# Editing an antibody Fv against a Knr4/Smi1-like protein

The target is a Knr4/Smi1-like domain-containing protein from Kitasatospora sp. CB01950.

Target sequence: MEEDVGMSGAEAFLERVRRAAADSEDLRDTITPGELEAVERQLGFPLHPFLAALYTTVGNGGFGPMDGLLRLCAPELTDQDGRTGLGTTLRFRAEAGSGRRWPADVLPILAWGCGMMACVDCRSADGTVLLYEPNANEGADTSAAWFVDSPSLADWLRTWLDRCGWYEDDQADLPVWSEVADRLR

Starting Fv, with heavy (HC) and light (LC) chains each numbered sequentially: VH: EVQLVESGGGLVQPGGSLRLSCAASGFTVRKSLMHWVRQAPGKGLEWVASIRPSFGRRSYADSVKGRFTISADTSKNTAYLQMNSLRAEDTAVYYCARYVIAAQDDDGNKYKRPFYWGQGTLVTVSS VL: DIQMTQSPSSLSASVGDRVTITCRASQSILNQLAWYQQKPGKAPKLLIYSARNLHSGVPSRFSGSRSGTDFTLTISSLQPEDFATYYCQQLWELPGTFGQGTKVEIK

All structures and changes in binding described here are predictions, not measurements.

## Round 1: HC I to L at position 101, Q to I at position 104

What is modeled here is a pair of HC CDR3 edits, and it appears to leave binding unaffected. HC L101 still rests against target W112 and M116 but loses the contact and backbone hydrogen bond with E168. HC position 104 stays peripheral. Salt bridges to target D67, E168 and D169 also disappear, so the contacts do not explain the tolerance. Neither edit is kept.

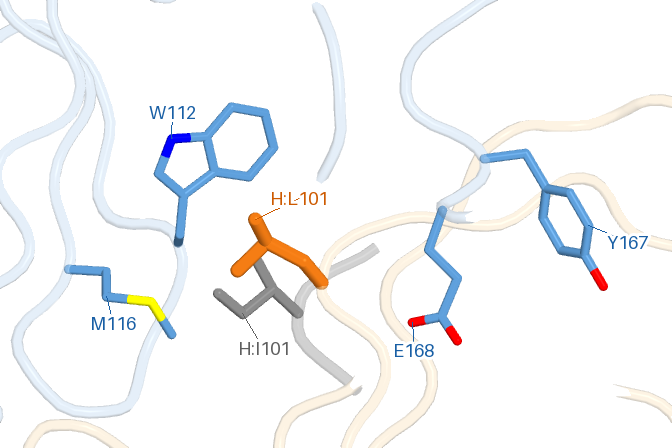
HC I to L at position 101 near target W112, M116 and E168, with the old side chain gray, the new orange and target residues blue. Throughout, dashed lines are the polar contacts of just the one model drawn; the text goes by what most predictions agree on, which may be fewer bonds.

## Round 2: HC A to M at position 102, LC L to E at position 30

Given these edits, the model would expect diminished binding. HC M102 lies against target M66 instead of W112, while HC R113 loses M66 and its salt bridge to D67. LC E30 stays against target R83 and hydrogen-bonds to its backbone. The HC rearrangement may be the cost, though either edit could be responsible. Both are dropped.

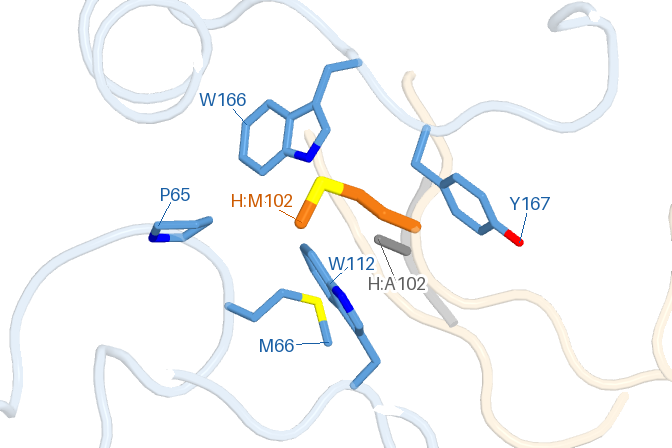
HC A to M at position 102, with target M66, W112 and W166.

## Round 3: HC S to R at position 54, A to R at position 102

Predicted binding under these two arginine edits is improved. HC R54 forms a salt bridge with target D173, where serine had no lasting partner. HC R102 keeps alanine's contact with target W112, reaches L131, pairs with D149 and hydrogen-bonds to Q171. Arginine plausibly suits this site because its long stem can lie along nonpolar groups while its charged tip meets a carboxylate. Both edits carry forward in the best design so far.

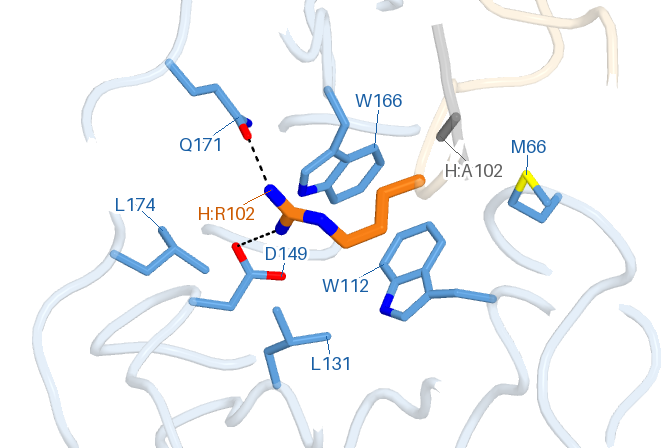
HC A to R at position 102, with target W112, L131, D149 and Q171.

## Round 4: HC Q to I at position 104, LC W to Y at position 92

For this variant, predicted affinity holds steady. In the best design so far, HC Q104 meets target W160 and R163 and hydrogen-bonds to the W160 backbone; isoleucine only grazes Y167. LC Y92 preserves tryptophan's contacts with target R83 and A111 and the backbone bonds to C114 and G115, suggesting that a smaller ring suffices. Neither edit is retained.

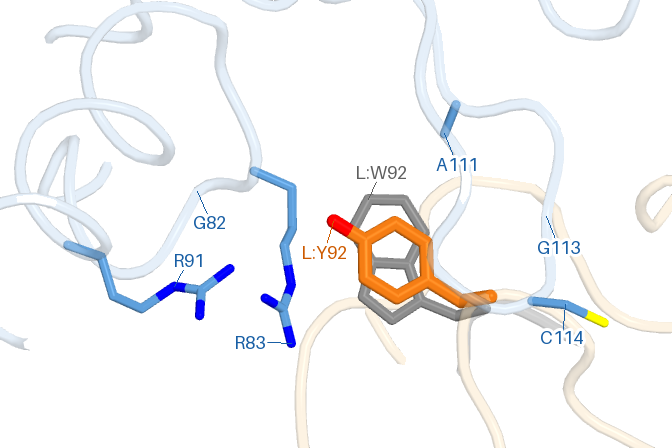
LC W to Y at position 92, with target R83, A111 and C114.

## Round 5: LC N to E at position 31, Q to S at position 32

What is modeled is a change to two neighboring residues, and it appears to impair binding severely. LC Q32 hydrogen-bonds to target D67 and the A111 backbone, and the shorter serine reaches neither. LC N31 sits against D67, whereas glutamate hardly meets it and brings a like charge. Lost hydrogen bonds and repulsion may both contribute. The edits are discarded.

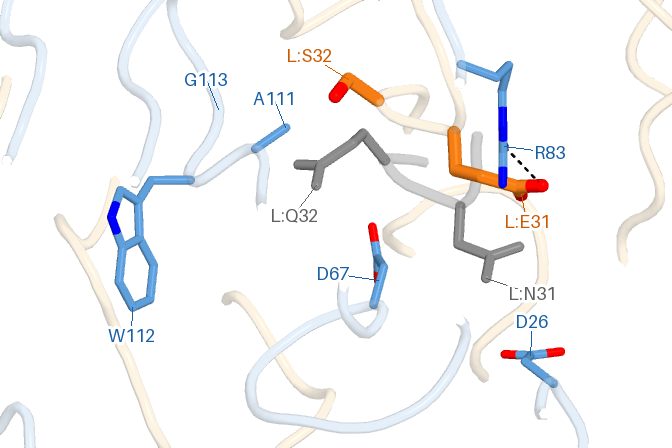
LC N to E at position 31 and Q to S at position 32, with target D67 and A111.

## Round 6: HC T to S at position 28, Y to F at position 99

Given these conservative edits, the model would expect unaltered binding. HC S28 loses threonine's backbone hydrogen bond to target D169, and HC F99 gives up tyrosine's contact with C114. HC K31 gains contact with D169, which may compensate, or the lost contacts may simply matter little. Neither edit carries forward.

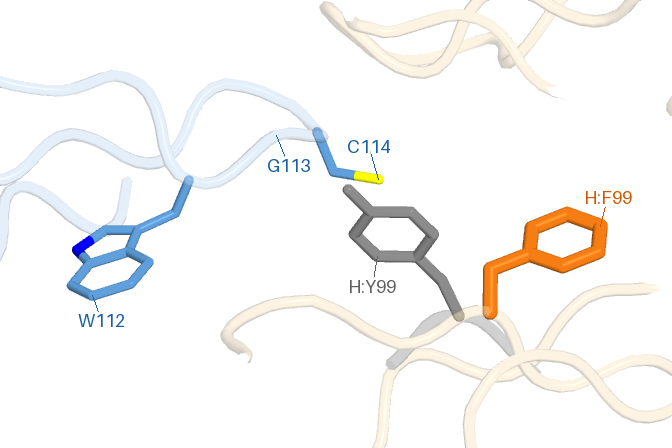
HC Y to F at position 99, with target W112, G113 and C114.

## Round 7: HC V to N at position 100, Q to L at position 104

Binding under these edits is predicted to be preserved. HC N100 brushes target E168 and D169, where valine made no stable contact. HC L104 exchanges glutamine's partners, target W160 and R163, for C164 and Y167. As in round 4, the hydrogen bond to W160 seems dispensable. The best design so far stands.

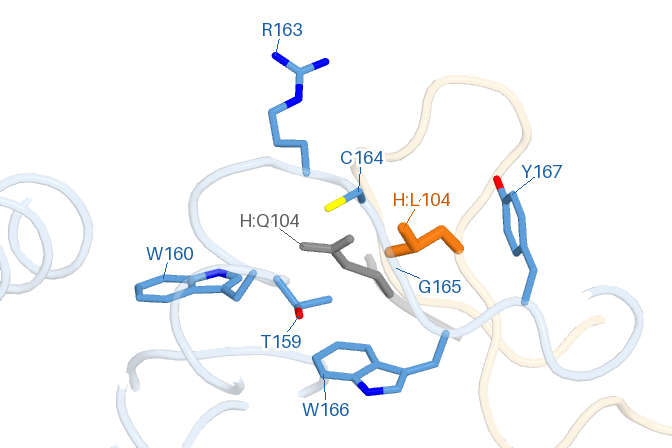
HC Q to L at position 104, with target W160, R163, C164 and Y167.

## Round 8: HC F to Y at position 55, LC S to E at position 50

For this variant, modeled affinity declines. HC Y55 touches the same target residues as phenylalanine: E133, N135, A136 and F147. LC E50, however, replaces serine's hydrogen bond to target D67 with a negative charge close to that carboxylate. Repulsion is the likelier cause, although the edits are not tested separately. Both are dropped.

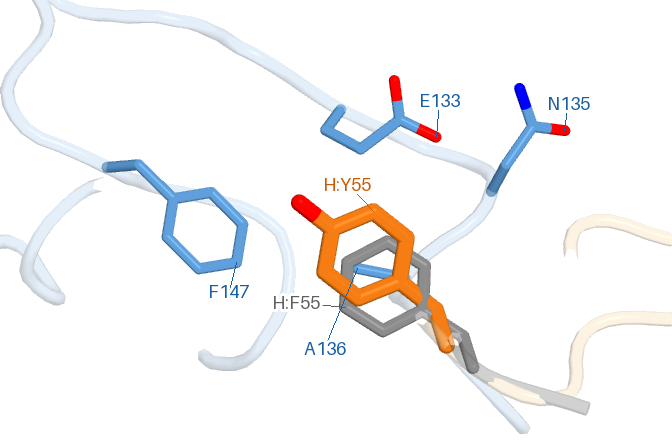
HC F to Y at position 55, with target E133, N135, A136 and F147.

## Round 9: HC R to Y at position 57, Y to V at position 99

What is modeled is one tyrosine gained and another removed, and binding appears unaffected. HC Y57 keeps arginine's contact with target N135 and meets E138, but loses the hydrogen bond to the N137 backbone. The smaller HC V99 only skims target C114, again suggesting that tyrosine's contact there contributes little. Neither edit is kept.

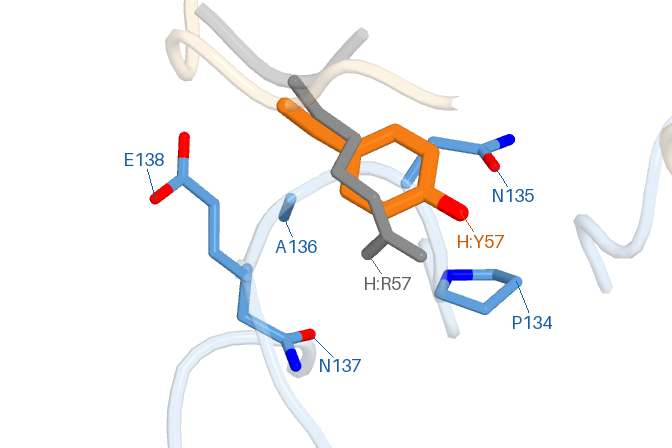
HC R to Y at position 57, with target N135, N137 and E138.

## Round 10: HC F to I at position 27, R to P at position 54

Given this pair, the model would expect essentially unchanged binding. HC position 27 remains at the fringe of target D169. HC P54 gives up the salt bridge to D173, and neighboring HC F55 loses target E133, A136 and F147. Tolerance of these losses hints that HC R102 matters more than HC R54 to the gain in round 3. The best design so far retains both arginines and HC F27.

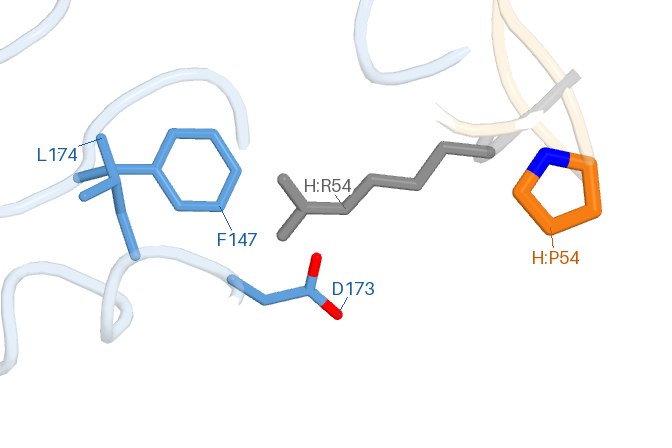
HC R to P at position 54, with target F147, D173 and L174.

## Round 11: LC S to R at position 50, W to F at position 92

Computed binding under these edits is improved. LC R50 replaces serine's hydrogen bond to target D67 with a salt bridge and lies along M66 and D67. LC F92 loses target A111 but keeps R83 and the backbone bonds to C114 and G115. Together with the glutamate in round 8, this suggests charge complementarity at LC position 50, though the smaller ring may also help. Both edits enter the best design so far.

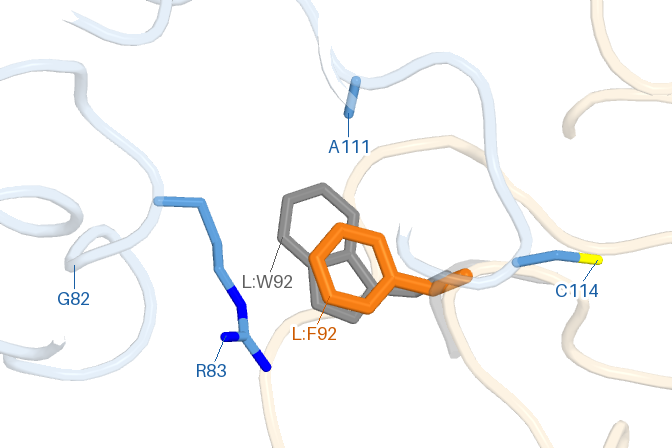
LC W to F at position 92, with target R83, A111 and C114.

## Round 12: LC L to H at position 30, E to D at position 93

For this variant, predicted affinity declines sharply. LC L30 leans on target R83, whereas histidine meets L70 instead, and LC Q27 and S28 lose their hydrogen bonds to R83. LC position 93 stays marginal to target C114 and G115 with either acid. The loosened hold on R83 is therefore the more plausible cause. Both edits are discarded.

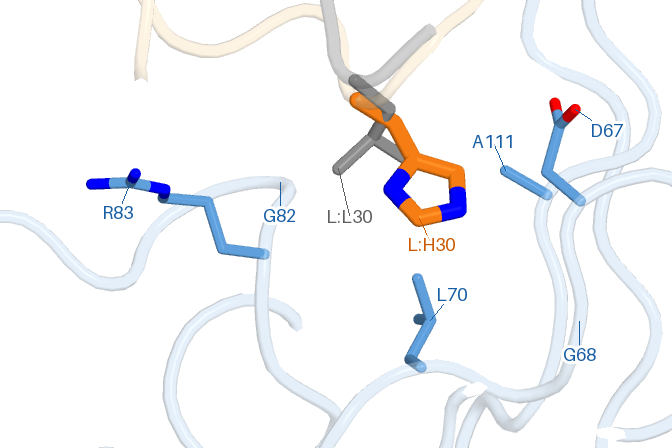
LC L to H at position 30, with target L70 and R83.

## Round 13: HC A to Y at position 103, LC F to Y at position 92

What is modeled is a new tyrosine in each chain, and it appears to leave binding as it was. HC Y103 settles against target M66, which alanine scarcely reaches. LC Y92 keeps phenylalanine's contact with target R83 and its backbone bonds. The added contact brings no evident benefit, and neither edit is retained.

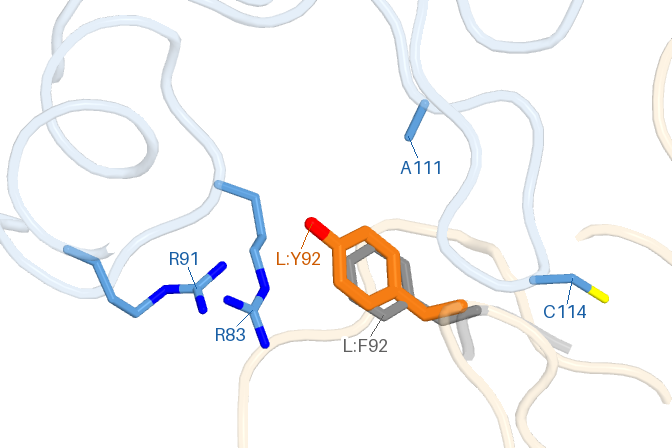
LC F to Y at position 92, with target R83, R91, A111 and C114.

## Round 14: HC D to S at position 106, LC F to Y at position 92

Given these edits, the model would expect binding to stay level. HC S106 largely gives up aspartate's contact with target R163. LC Y92 this time loses target R83 but still bonds to C114 and G115. These bonds use only backbone atoms, which may explain why they survive each change of ring. Neither edit is kept.

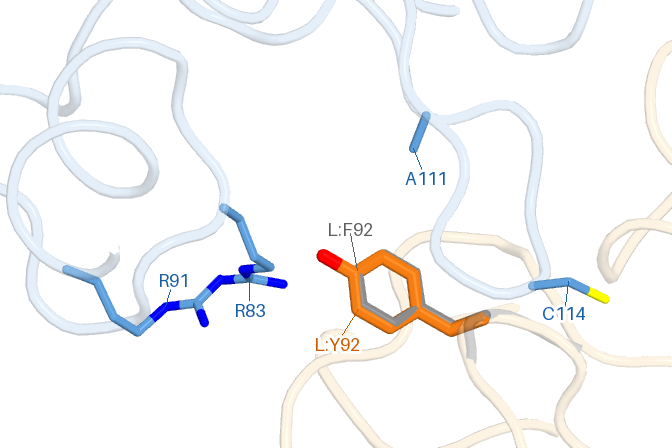
LC F to Y at position 92, shown beside target R83, A111 and C114.

## The final design

The best design overall comes from round 11 and is predicted to bind better than the start, with a confidently modeled interface. Its HC carries S to R at position 54 and A to R at position 102; its LC carries S to R at position 50 and W to F at position 92.

Final sequence: VH: EVQLVESGGGLVQPGGSLRLSCAASGFTVRKSLMHWVRQAPGKGLEWVASIRPRFGRRSYADSVKGRFTISADTSKNTAYLQMNSLRAEDTAVYYCARYVIRAQDDDGNKYKRPFYWGQGTLVTVSS VL: DIQMTQSPSSLSASVGDRVTITCRASQSILNQLAWYQQKPGKAPKLLIYRARNLHSGVPSRFSGSRSGTDFTLTISSLQPEDFATYYCQQLFELPGTFGQGTKVEIK

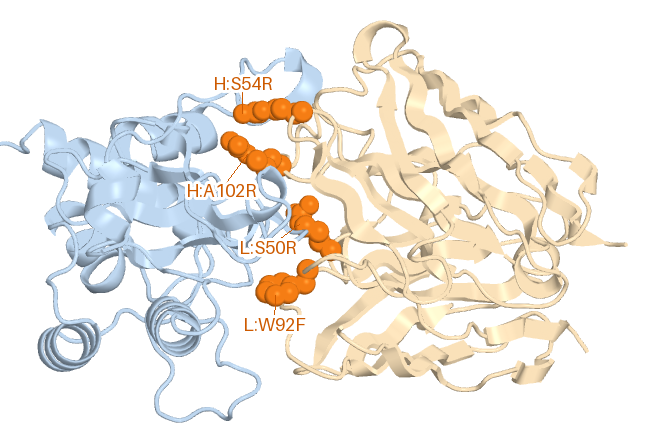
The final complex, with the target pale blue, the binder pale orange and side chains that differ from the start as orange spheres.

## What this target wants from a binder

The predictions favor long, positive side chains facing the target's carboxylates, especially HC R102, which passes W112 and L131 to reach D149, and LC R50 beside D67. Each arrives with a second edit, so its individual contribution is inferred. HC R30, R52, R54 and R98 and LC R52 form further salt bridges.

They also favor a nonpolar LC L30 against target R83, supported by hydrogen bonds from LC Q27 and S28, and neutral amides at LC positions 31 and 32, facing target D67 and A111. LC position 92 accepts W, F or Y while its backbone pairs with target C114 and G115. HC positions 99 and 104 tolerate the replacements tried.

The predictions argue against acids near target D67, shortening LC Q32, disturbing the contacts around target R83 and, less certainly, methionine at HC position 102.